# Binder substitutions against a Roseimicrobium Lon N-terminal domain

The target is a Lon N-terminal domain-containing protein from Roseimicrobium.

Target sequence: MDSSSQTFDPNPPEDRTLPDRLPVMVLTDCHLFPGCLLPLYIFEERYRLMLTHVLSTNRMFCVGSRESTEEGSPVQPYTTAGLVRACVKQSDGTSQLLLLGLRRIRLTGWVQEKPFKVATIEPVATLPEDLDRARELKRQVLELFANACIEEAKQLRAALEGTHDPELVCDVLSYHFTRCPKLQQKLLAEVSLIKRYEMLLAALQKKKCN

Starting minibinder: MAKRKSFSKFMLDVIEQEKKENEEVKEKNEEVKELLKIFKKAKKEDDSDENWRLAVLLLQLIFQILRQ

Co-folded model of the target and the binder:
């Protein structure tokens, strides 16, 4: 009999209290955005230890992104607090999990290095801005998908149009449709929703200039 | 390749659990049904990076609809 085990967090993400520190999984050129799901395979001993700790406490950690594998390369300070939404531990001791992005945070200091890194954090709020302008930018971005010839583009556009929060739409599109890690880092660090949309629109228009 | 198929099964199991916990959302069930068809089709056709990214996006949209 396979000894796999599976856990599922039923709590709504908006009810989750943000702690003052989080474990950090350091990855190269890998970003998590709020409202987005990041599939992760956990196989390294340090991250197996981190996951055991996380699952026994608040199910939260974040991904810290760096631009190179070079030792000492800095972890970017702007990231997203993550919740282990679902996890299955396999018979070989590795795990598959889905990490759900909760909200933007900034890493403010390091309080543990081993066996896994832990950082102090603070929440990062999106600036209050003109929602009508944000909704117009959402419309412009979604119109770029109107040129797609495939049936899947229609359903994806419809689902995104049905998502009324323009910040969530921007983060979903940034996560899934920008391919440049440096751009993703800039989008994650940007607190102005209008500027996020302008950066996203510019990046998507470059792809359409084929 | 085997890891992506195993992960896809894991994602489907998670969708089914979420649907059970949100039985009251009849209008959302029809939208989820359409997205789930696309997810299953993308999984079948090939294991390309493009199809993997589409599958993850579809999973995320299904979660968002069910949790609204």
């Amino acid at each position: 009999m396979d000894s796999s085990s599976q856990t599922f967090d039923p709590n709504p993400p908006e009810d989750r209290t943000l702690p003052d520190r989080l474990p950090v999984m350091v990855l190269t050129d890998c970003h998590l955005f709020p409202g987005c799901l990041l599939p992760l395979y956990i196989f390294e001993e340090r991250y197996r230890l981190m996951l055991t700790h996380v699952l026994s406490t608040n199910r939260m950690f974040c991904v810290g992104s760096r631009e190179s594998t070079e030792e000492g390369s800095p972890v970017q300070p702007y990231t997203t607090a993550g919740l282990v939404r679902a996890c299955v531990k396999q018979s070989d001791g590795t795990s598959q999990l889905l990490l759900l992005g909760l909200r933007r945070i900034r890493l403010t200091g390091w309080v543990q290095e081993k066996p896994f890194k832990v950082a102090t954090i603070e929440p990062v709020a999106t600036l209050p801005e003109d929602l009508d302008r944000a909704r117009e930018l959402k419309r412009q971005v979604l119109e770029l998908f109107a040129n797609a010839c495939i049936e899947e583009a229609k359903q994806l556009r419809a689902a995104l149009e049905g998502t009324h929060d323009p910040e969530l739409v921007c983060d979903v599109l940034s996560y899934h449709f920008t391919r440049c890690p440096k751009l993703q880092q800039k989008l994650l660090a940007e607190v102005s929703l209008i500027k996020r949309y302008e950066m996203l629109l510019a990046a998507l228009q470059k792809k359409k200039c084929n | 390749m085997a890891k992506r198929k195993s992960f896809s099964k894991f994602m489907l199991d998670v969708i089914e659990q979420e649907k059970k916990e949100n039985e009251e959302v009849k209008e959302k069930n029809e939208e989820v049904k359409e997205l789930l068809k696309i997810f299953k089709k993308a999984k079948k056709e090939d294991d390309s990076d493009e199809n993997w990214r589409l599958a993850v996006l579809l999973l995320q949209l299904i979660f968002q609809i069910l949790r609204q």

All structures and outcomes here are computed predictions, not measurements, and real binding may differ.

## The target's strands and their margins

Round 1. What happens when the binder takes Phe7Val/Gln60Arg, in its first and third helices?

Prediction: The modelled interface holds about level, so the starting design remains the reference, the best design so far. Phe7 lies against the target's Pro39, Leu40, Tyr41 and Gln96 to Leu98, whereas the smaller valine only grazes Pro39 and Gln96. Arg60 keeps glutamine's hydrogen bond to the target's Gly35 backbone, loses those to Leu37 and His176, and leans on Leu37 and Val172. The contacts do not explain why these losses cost so little.

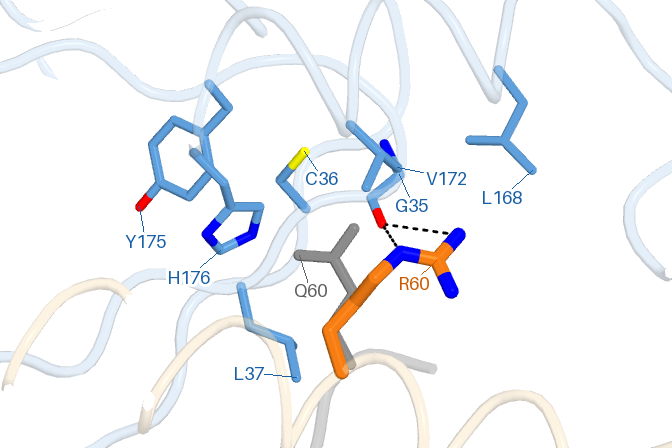
Gln60Arg near target Gly35, Leu37, Val172 and His176, with the old side chain gray, the new one orange and target residues blue. Here and below, any dashes link polar atoms that lie close in one sampled model; some don't hold up in repeat predictions, and the text doesn't count them.

Round 2. How do two larger aromatics, Phe10Tyr/Phe63Trp, fare in those same helices?

Prediction: The binder is less likely to bind, by the model, and gets no reliable placement on the target. In the reference, Phe10 covers the target's strands at Ala86 to Val88 and Gln96 to Leu98, while Phe63 rests on Leu37 and Arg85. Either larger ring might crowd its site, but there is no trustworthy pose to check.

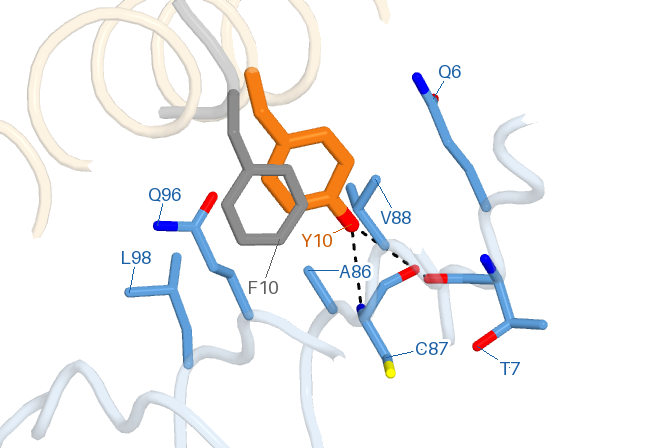
Phe10Tyr with target Ala86, Cys87, Val88, Gln96 and Leu98.

Round 3. What about Gln17Glu/Lys43Val, in helices 1 and 2?

Prediction: The modelled interface improves, and this pair enters the reference. Glu17 sits against the target's Phe8 just as glutamine does, and position 43 makes no lasting target contact either way. The binder's Glu18 even loses its touch on Phe8. Both substitutions make the binder's net charge more negative, but the contacts leave the gain unexplained.

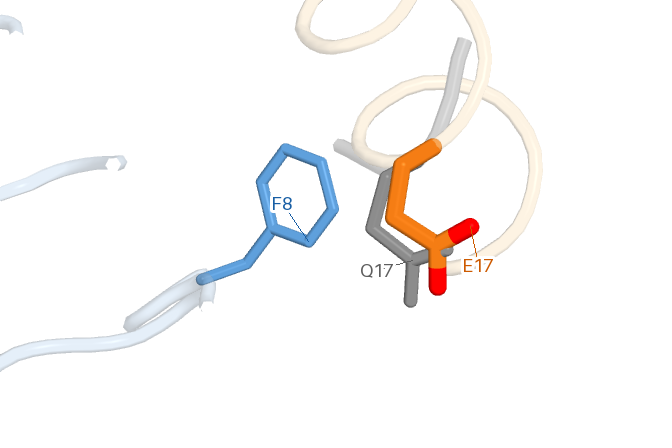
Gln17Glu beside target Phe8.

Round 4. Where does Lys41Tyr/Arg53Val, in helices 2 and 3, take the design?

Prediction: Binding becomes less likely, by the model. Position 41 merely brushes the target's Glu152 before and after. Arg53 rests against the target's Arg179 despite their shared charge, while valine hardly reaches it or His176. Lost packing may outweigh any relief from repulsion, though the tyrosine could also be responsible.

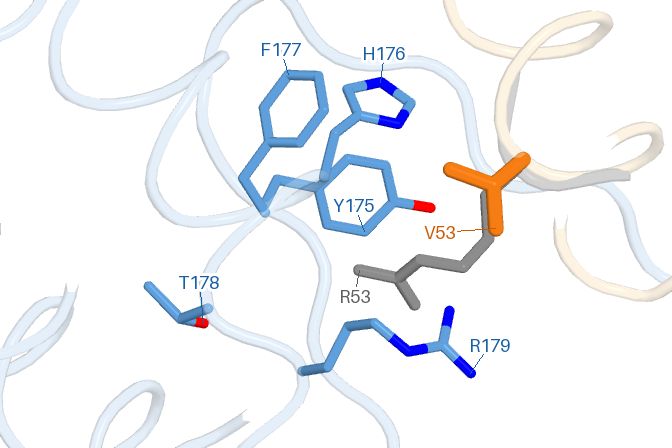
Arg53Val with target His176 and Arg179.

## The hydrophobic faces of helices 1 and 3

Round 5. What follows from changing neighbours in helix 1, with Phe10Tyr/Met11Phe?

Prediction: The modelled interface deteriorates sharply. Tyr10 gives up the target's Cys87, Val88 and Gln96 to Leu98, lying instead against Gln6, Phe8 and Ala86. Phe11 adds Ala86 to methionine's contact with Leu98, but the binder's Val14 and Leu59 both lose Leu98. A new salt bridge from binder Arg67 to target Glu14 does not rescue the design. Both pairs containing Tyr10 fare poorly, suggesting that its hydroxyl is unwelcome on this largely nonpolar patch.

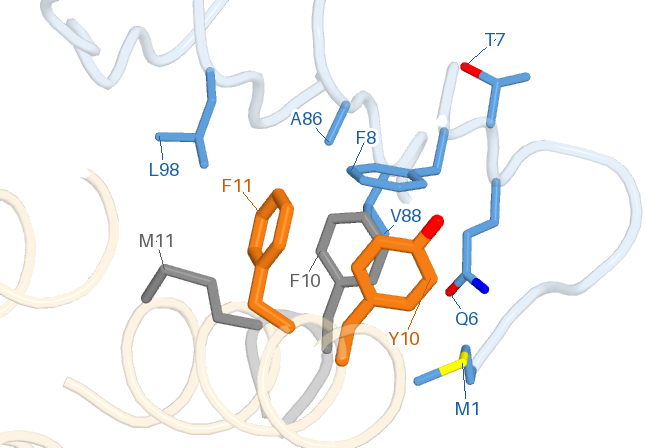
Phe10Tyr/Met11Phe with target Gln6, Phe8, Ala86, Val88 and Leu98, the old binder laid onto the new pose.

Round 6. What does a histidine in each of these helices, Phe7His/Leu57His, do?

Prediction: By the model, the binder is far less likely to bind, and its position becomes uncertain. In the reference, Phe7 meets the target's Pro39, Gln96 and Leu98, and Leu57 nestles against Leu156, His176 and Phe177. Burying a polar ring costs it contact with water, which is a plausible penalty at either site.

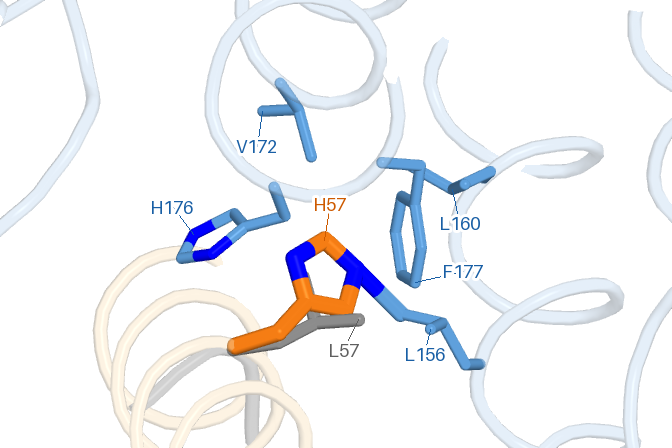
Leu57His with target Leu156, His176 and Phe177.

Round 7. How does the design respond to the shorter side chains of Glu18Asn/Leu57Ala?

Prediction: There is a large deterioration in the modelled interface. Asn18 replaces a salt bridge to the target's Arg85 with a hydrogen bond that lacks the pairing of charges. Ala57 still meets Leu156, His176 and Phe177, but a methyl group buries much less surface than leucine. Together with the histidine result, this suggests that position 57 needs nonpolar bulk, although neither round isolates it.

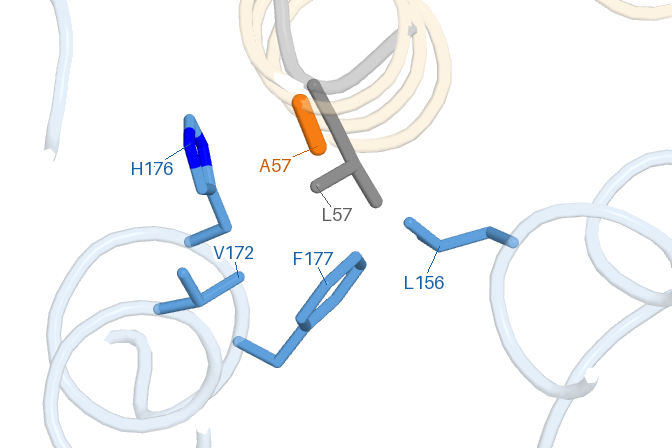
Leu57Ala with target Leu156, His176 and Phe177.

## Around the target's Arg85, Leu98 and Glu152

Round 8. What comes of removing two charges from helix 3, with Glu50Gly/Arg67Leu?

Prediction: The model rates the binder less likely to bind. Gly50 forfeits a salt bridge to the target's Arg179, and glycine also tends to loosen helices. Leu67 ends the like-charge encounter with target Arg85 but gives up arginine's contact with Pro12. Either loss could contribute.

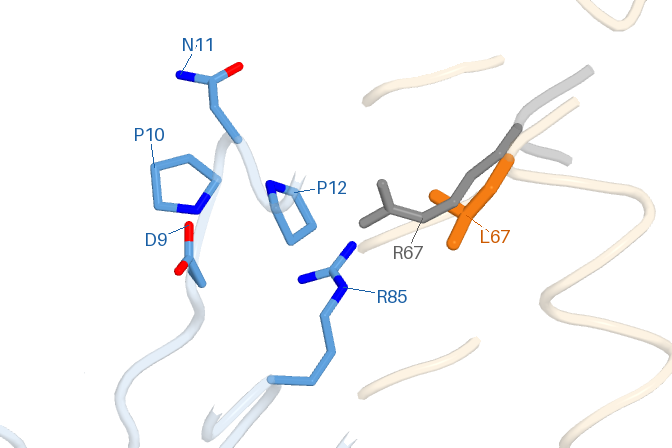
Arg67Leu with target Pro12 and Arg85.

Round 9. And the smaller hydrophobic residues of Phe10Leu/Leu59Val, in helices 1 and 3?

Prediction: The modelled interface is essentially unchanged in quality, and the reference stands. Leu10 keeps the target's Ala86, Leu97 and Leu98 and picks up Gln6, while letting go of Cys87, Val88 and Gln96. Val59 loses Leu98 and scarcely reaches Leu37. New contacts, such as binder Met11 on target Pro39, may compensate. Position 10 seems to need a nonpolar side chain more than an aromatic one.

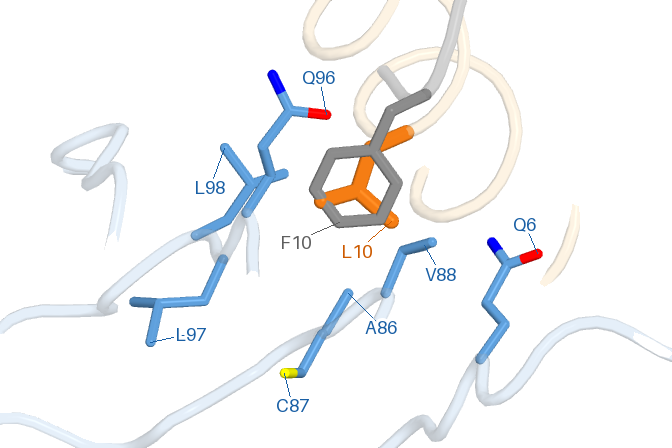
Phe10Leu with target Gln6, Ala86, Leu97 and Leu98.

Round 10. What is the effect of Phe7Tyr/Arg67Glu, near opposite ends of the binder?

Prediction: The design is less likely to bind, by the model. Tyr7 hydrogen bonds to the target backbone at Leu40 and Leu97, and Glu67 forms a salt bridge with Arg85. These look attractive, yet the contacts of position 7 with Leu98 and position 67 with Pro12 disappear. New polar bonds may not repay the cost of shedding water, though the contacts do not settle the cause.

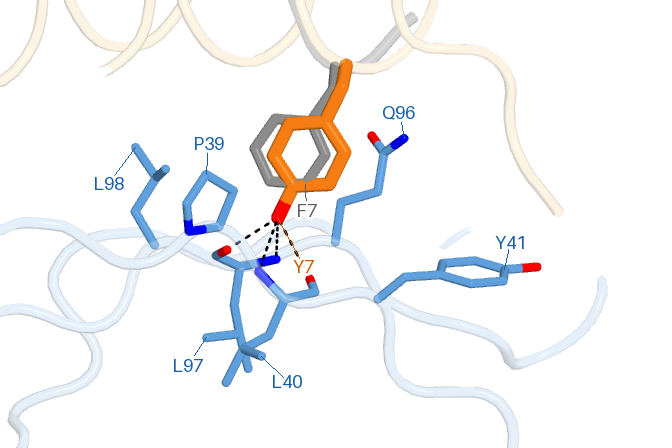
Phe7Tyr with target Pro39, Leu40, Gln96, Leu97 and Leu98.

Round 11. How about Ile38Leu/Glu45Asn, in helix 2 and the loop after it?

Prediction: The modelled interface neither improves nor deteriorates appreciably, and the pair is set aside. Leu38 lies on the target's Glu152 and Gln155 as isoleucine does, so this site appears indifferent to where the side chain branches. Position 45 has no steady partner on the target in either form.

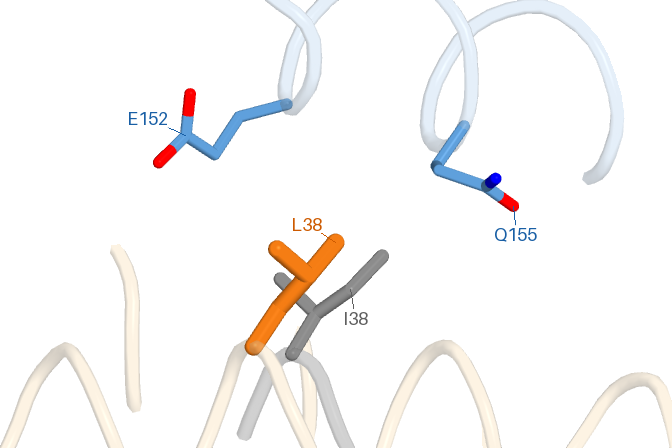
Ile38Leu with target Glu152 and Gln155.

Round 12. What does Lys3Arg/Phe63Met bring to helices 1 and 3?

Prediction: The binder is more likely to bind, by the model, and becomes the new reference. Lys3 only skims the target's Tyr41 and Gln96, whereas Arg3 settles against Tyr41, an aromatic partner well suited to arginine's flat, charged end. Met63 touches Leu37 and Arg85 more lightly than phenylalanine, and the binder's Met11 loses Leu98. The contacts point toward Arg3, but methionine's flexibility could help too, and the two are not tested apart.

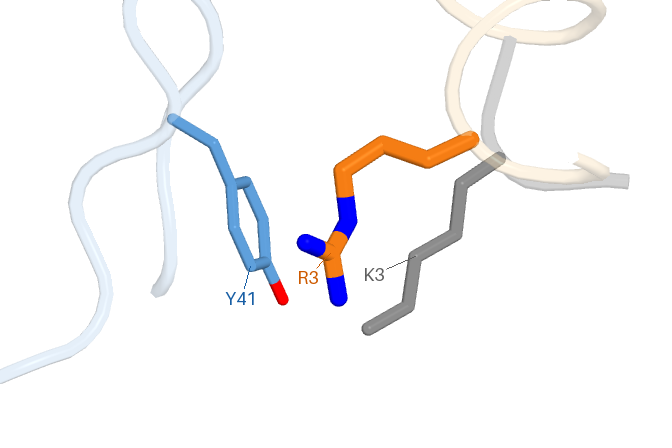
Lys3Arg beside target Tyr41.

Round 13. What if helix 1 trades away a charge while helix 3 gains a polar group, in Glu18Val/Leu58Asn?

Prediction: The modelled interface deteriorates severely. Val18 cannot form the salt bridge to the target's Arg85, and Asn58 abandons leucine's contact with Leu156. The binder's Glu21 takes up the bridge to Arg85 without restoring the design. Both replacements of Glu18 accompany large setbacks, which hints that its charge matters, but each also comes with the loss of a helix 3 leucine.

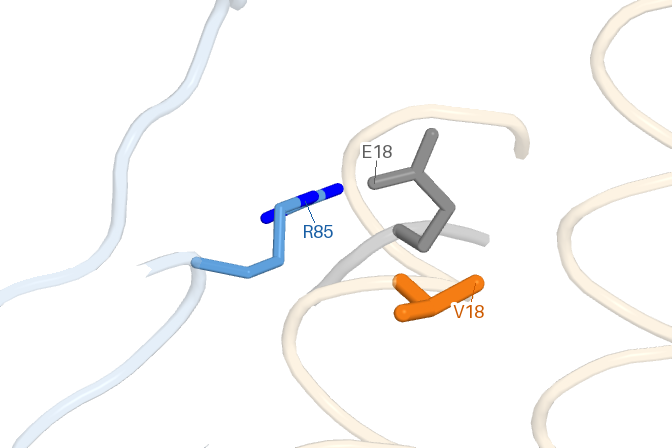
Glu18Val beside target Arg85.

Round 14. How does the binder take Asp13Lys/Gln68Glu, in helix 1 and at the C-terminus?

Prediction: By the model, binding is about as likely as before, so the reference is kept. Position 13 has no persistent target contact with either charge, and position 68 only grazes the target's Gly162 with either side chain. Both probably lie too far outside the interface to matter much.

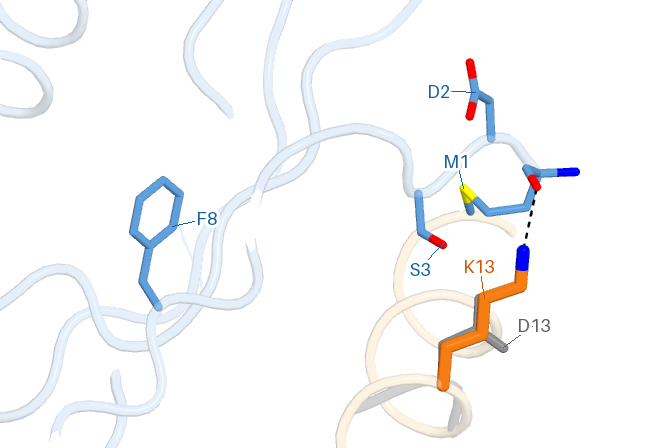
Asp13Lys near target Met1, Asp2, Ser3 and Phe8.

## Helix 3 along the target's Gly35 to Pro39

Round 15. What happens when two polar residues, in helices 1 and 3, turn nonpolar through Ser6Leu/Gln60Met?

Prediction: The modelled interface deteriorates. Leu6 touches the target's Gln96 but cannot keep serine's hydrogen bond to it. Met60 rests on Leu37 and Val172, surrendering the bonds to His176 and the backbone of Gly35 and Leu37. Packing seems a poor substitute here. The tolerated Arg60 design also lacks the Gln96 bond but retains the one to Gly35, so some hydrogen bonding at position 60 may be what counts.

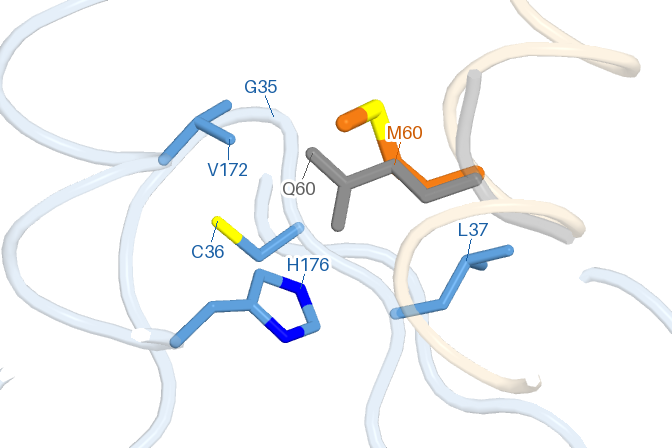
Gln60Met with target Gly35, Leu37, Val172 and His176.

Round 16. What do two acidic residues, Gln60Asp/Gln68Glu, do in helix 3 and at the C-terminus?

Prediction: Binding is more likely, by the model, and both substitutions join the reference. Asp60 keeps the hydrogen bonds to the target's His176 and Leu37 backbone while fitting against Cys36 and Leu37. The binder's Gln64 leaves target Thr163 to take over the Gly35 backbone bond, and binder Leu61 and Met63 gain packing on Leu160 and Leu37, respectively. The shorter aspartate may let the helix seat more snugly. Glu68 only brushes target His164 and is part of the neutral pair in round 14, making Asp60 the likelier cause.

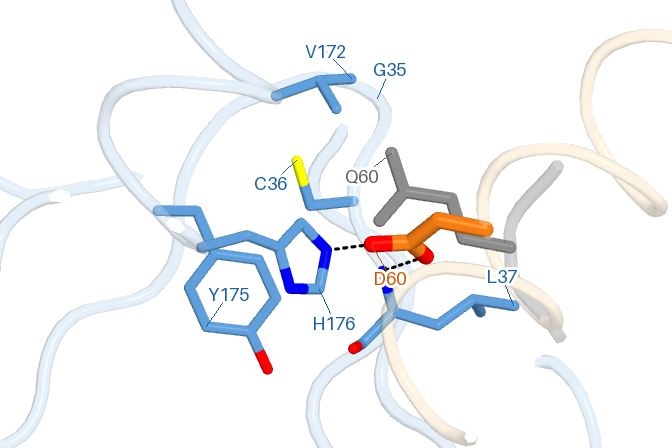
Gln60Asp with target Gly35, Cys36, Leu37 and His176.

Round 17. How does Glu31Ile/Trp52Phe fare in helices 2 and 3?

Prediction: By the model, this binder is less likely to bind than the reference. Ile31 loses glutamate's faint touch on the target's Ala159, and Phe52 still lies on Pro39. The smaller ring may cover the proline less fully, but such similar contacts offer no clear explanation.

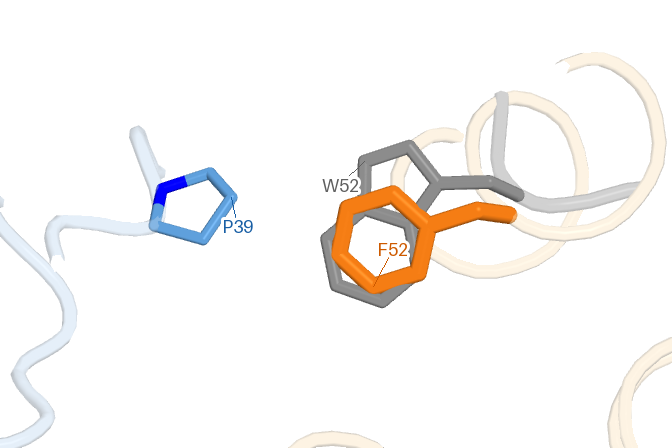
Trp52Phe beside target Pro39.

## The whole interface

The best design is the reference from round 16, carrying Lys3Arg/Gln17Glu/Lys43Val/Gln60Asp/Phe63Met/Gln68Glu. It is far more likely to bind than the starting design, by the model, and its interface is predicted with confidence.

Final sequence: MARRKSFSKFMLDVIEEEKKENEEVKEKNEEVKELLKIFKKAVKEDDSDENWRLAVLLLDLIMQILRE

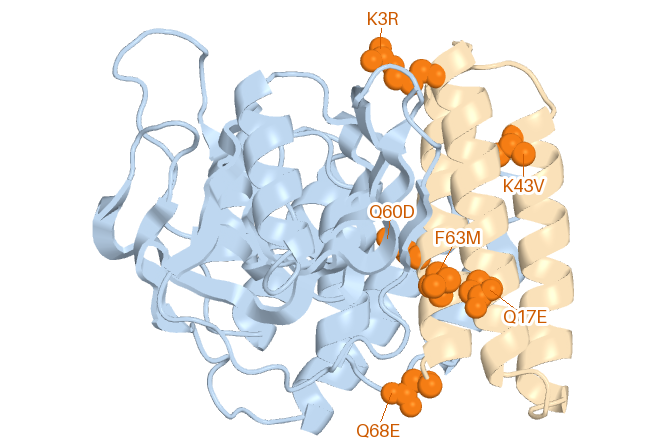
The final complex, with the target pale blue, the binder pale orange and side chains that differ from the start as orange spheres.

Since substitutions come in pairs, preferences at single positions remain inferences. In helix 1, the predictions favor nonpolar side chains at binder positions 7 and 10, over the target's strands around Pro39, Ala86 and Leu98. Phenylalanine serves at both, and valine at 7 or leucine at 10 is tolerated. Around them, the favored design places Arg3 on target Tyr41, Ser6 on Gln96 and Glu18 opposite Arg85.

In helix 3, the predictions favor leucine at 57 and 58 near the target's Leu156, with Trp52 on Pro39 and Met63 on Leu37. Position 60 does best with a short hydrogen-bonding side chain, aspartate, facing target His176 and the Leu37 backbone, while binder Gln64 serves Gly35.

The predictions argue against polar rings at 7, 10 and 57, shrinking Leu57, uncharged residues at 18 and a nonpolar residue at 60. They also give no support to replacing the binder's Arg53 or Arg67 merely because a target arginine lies nearby.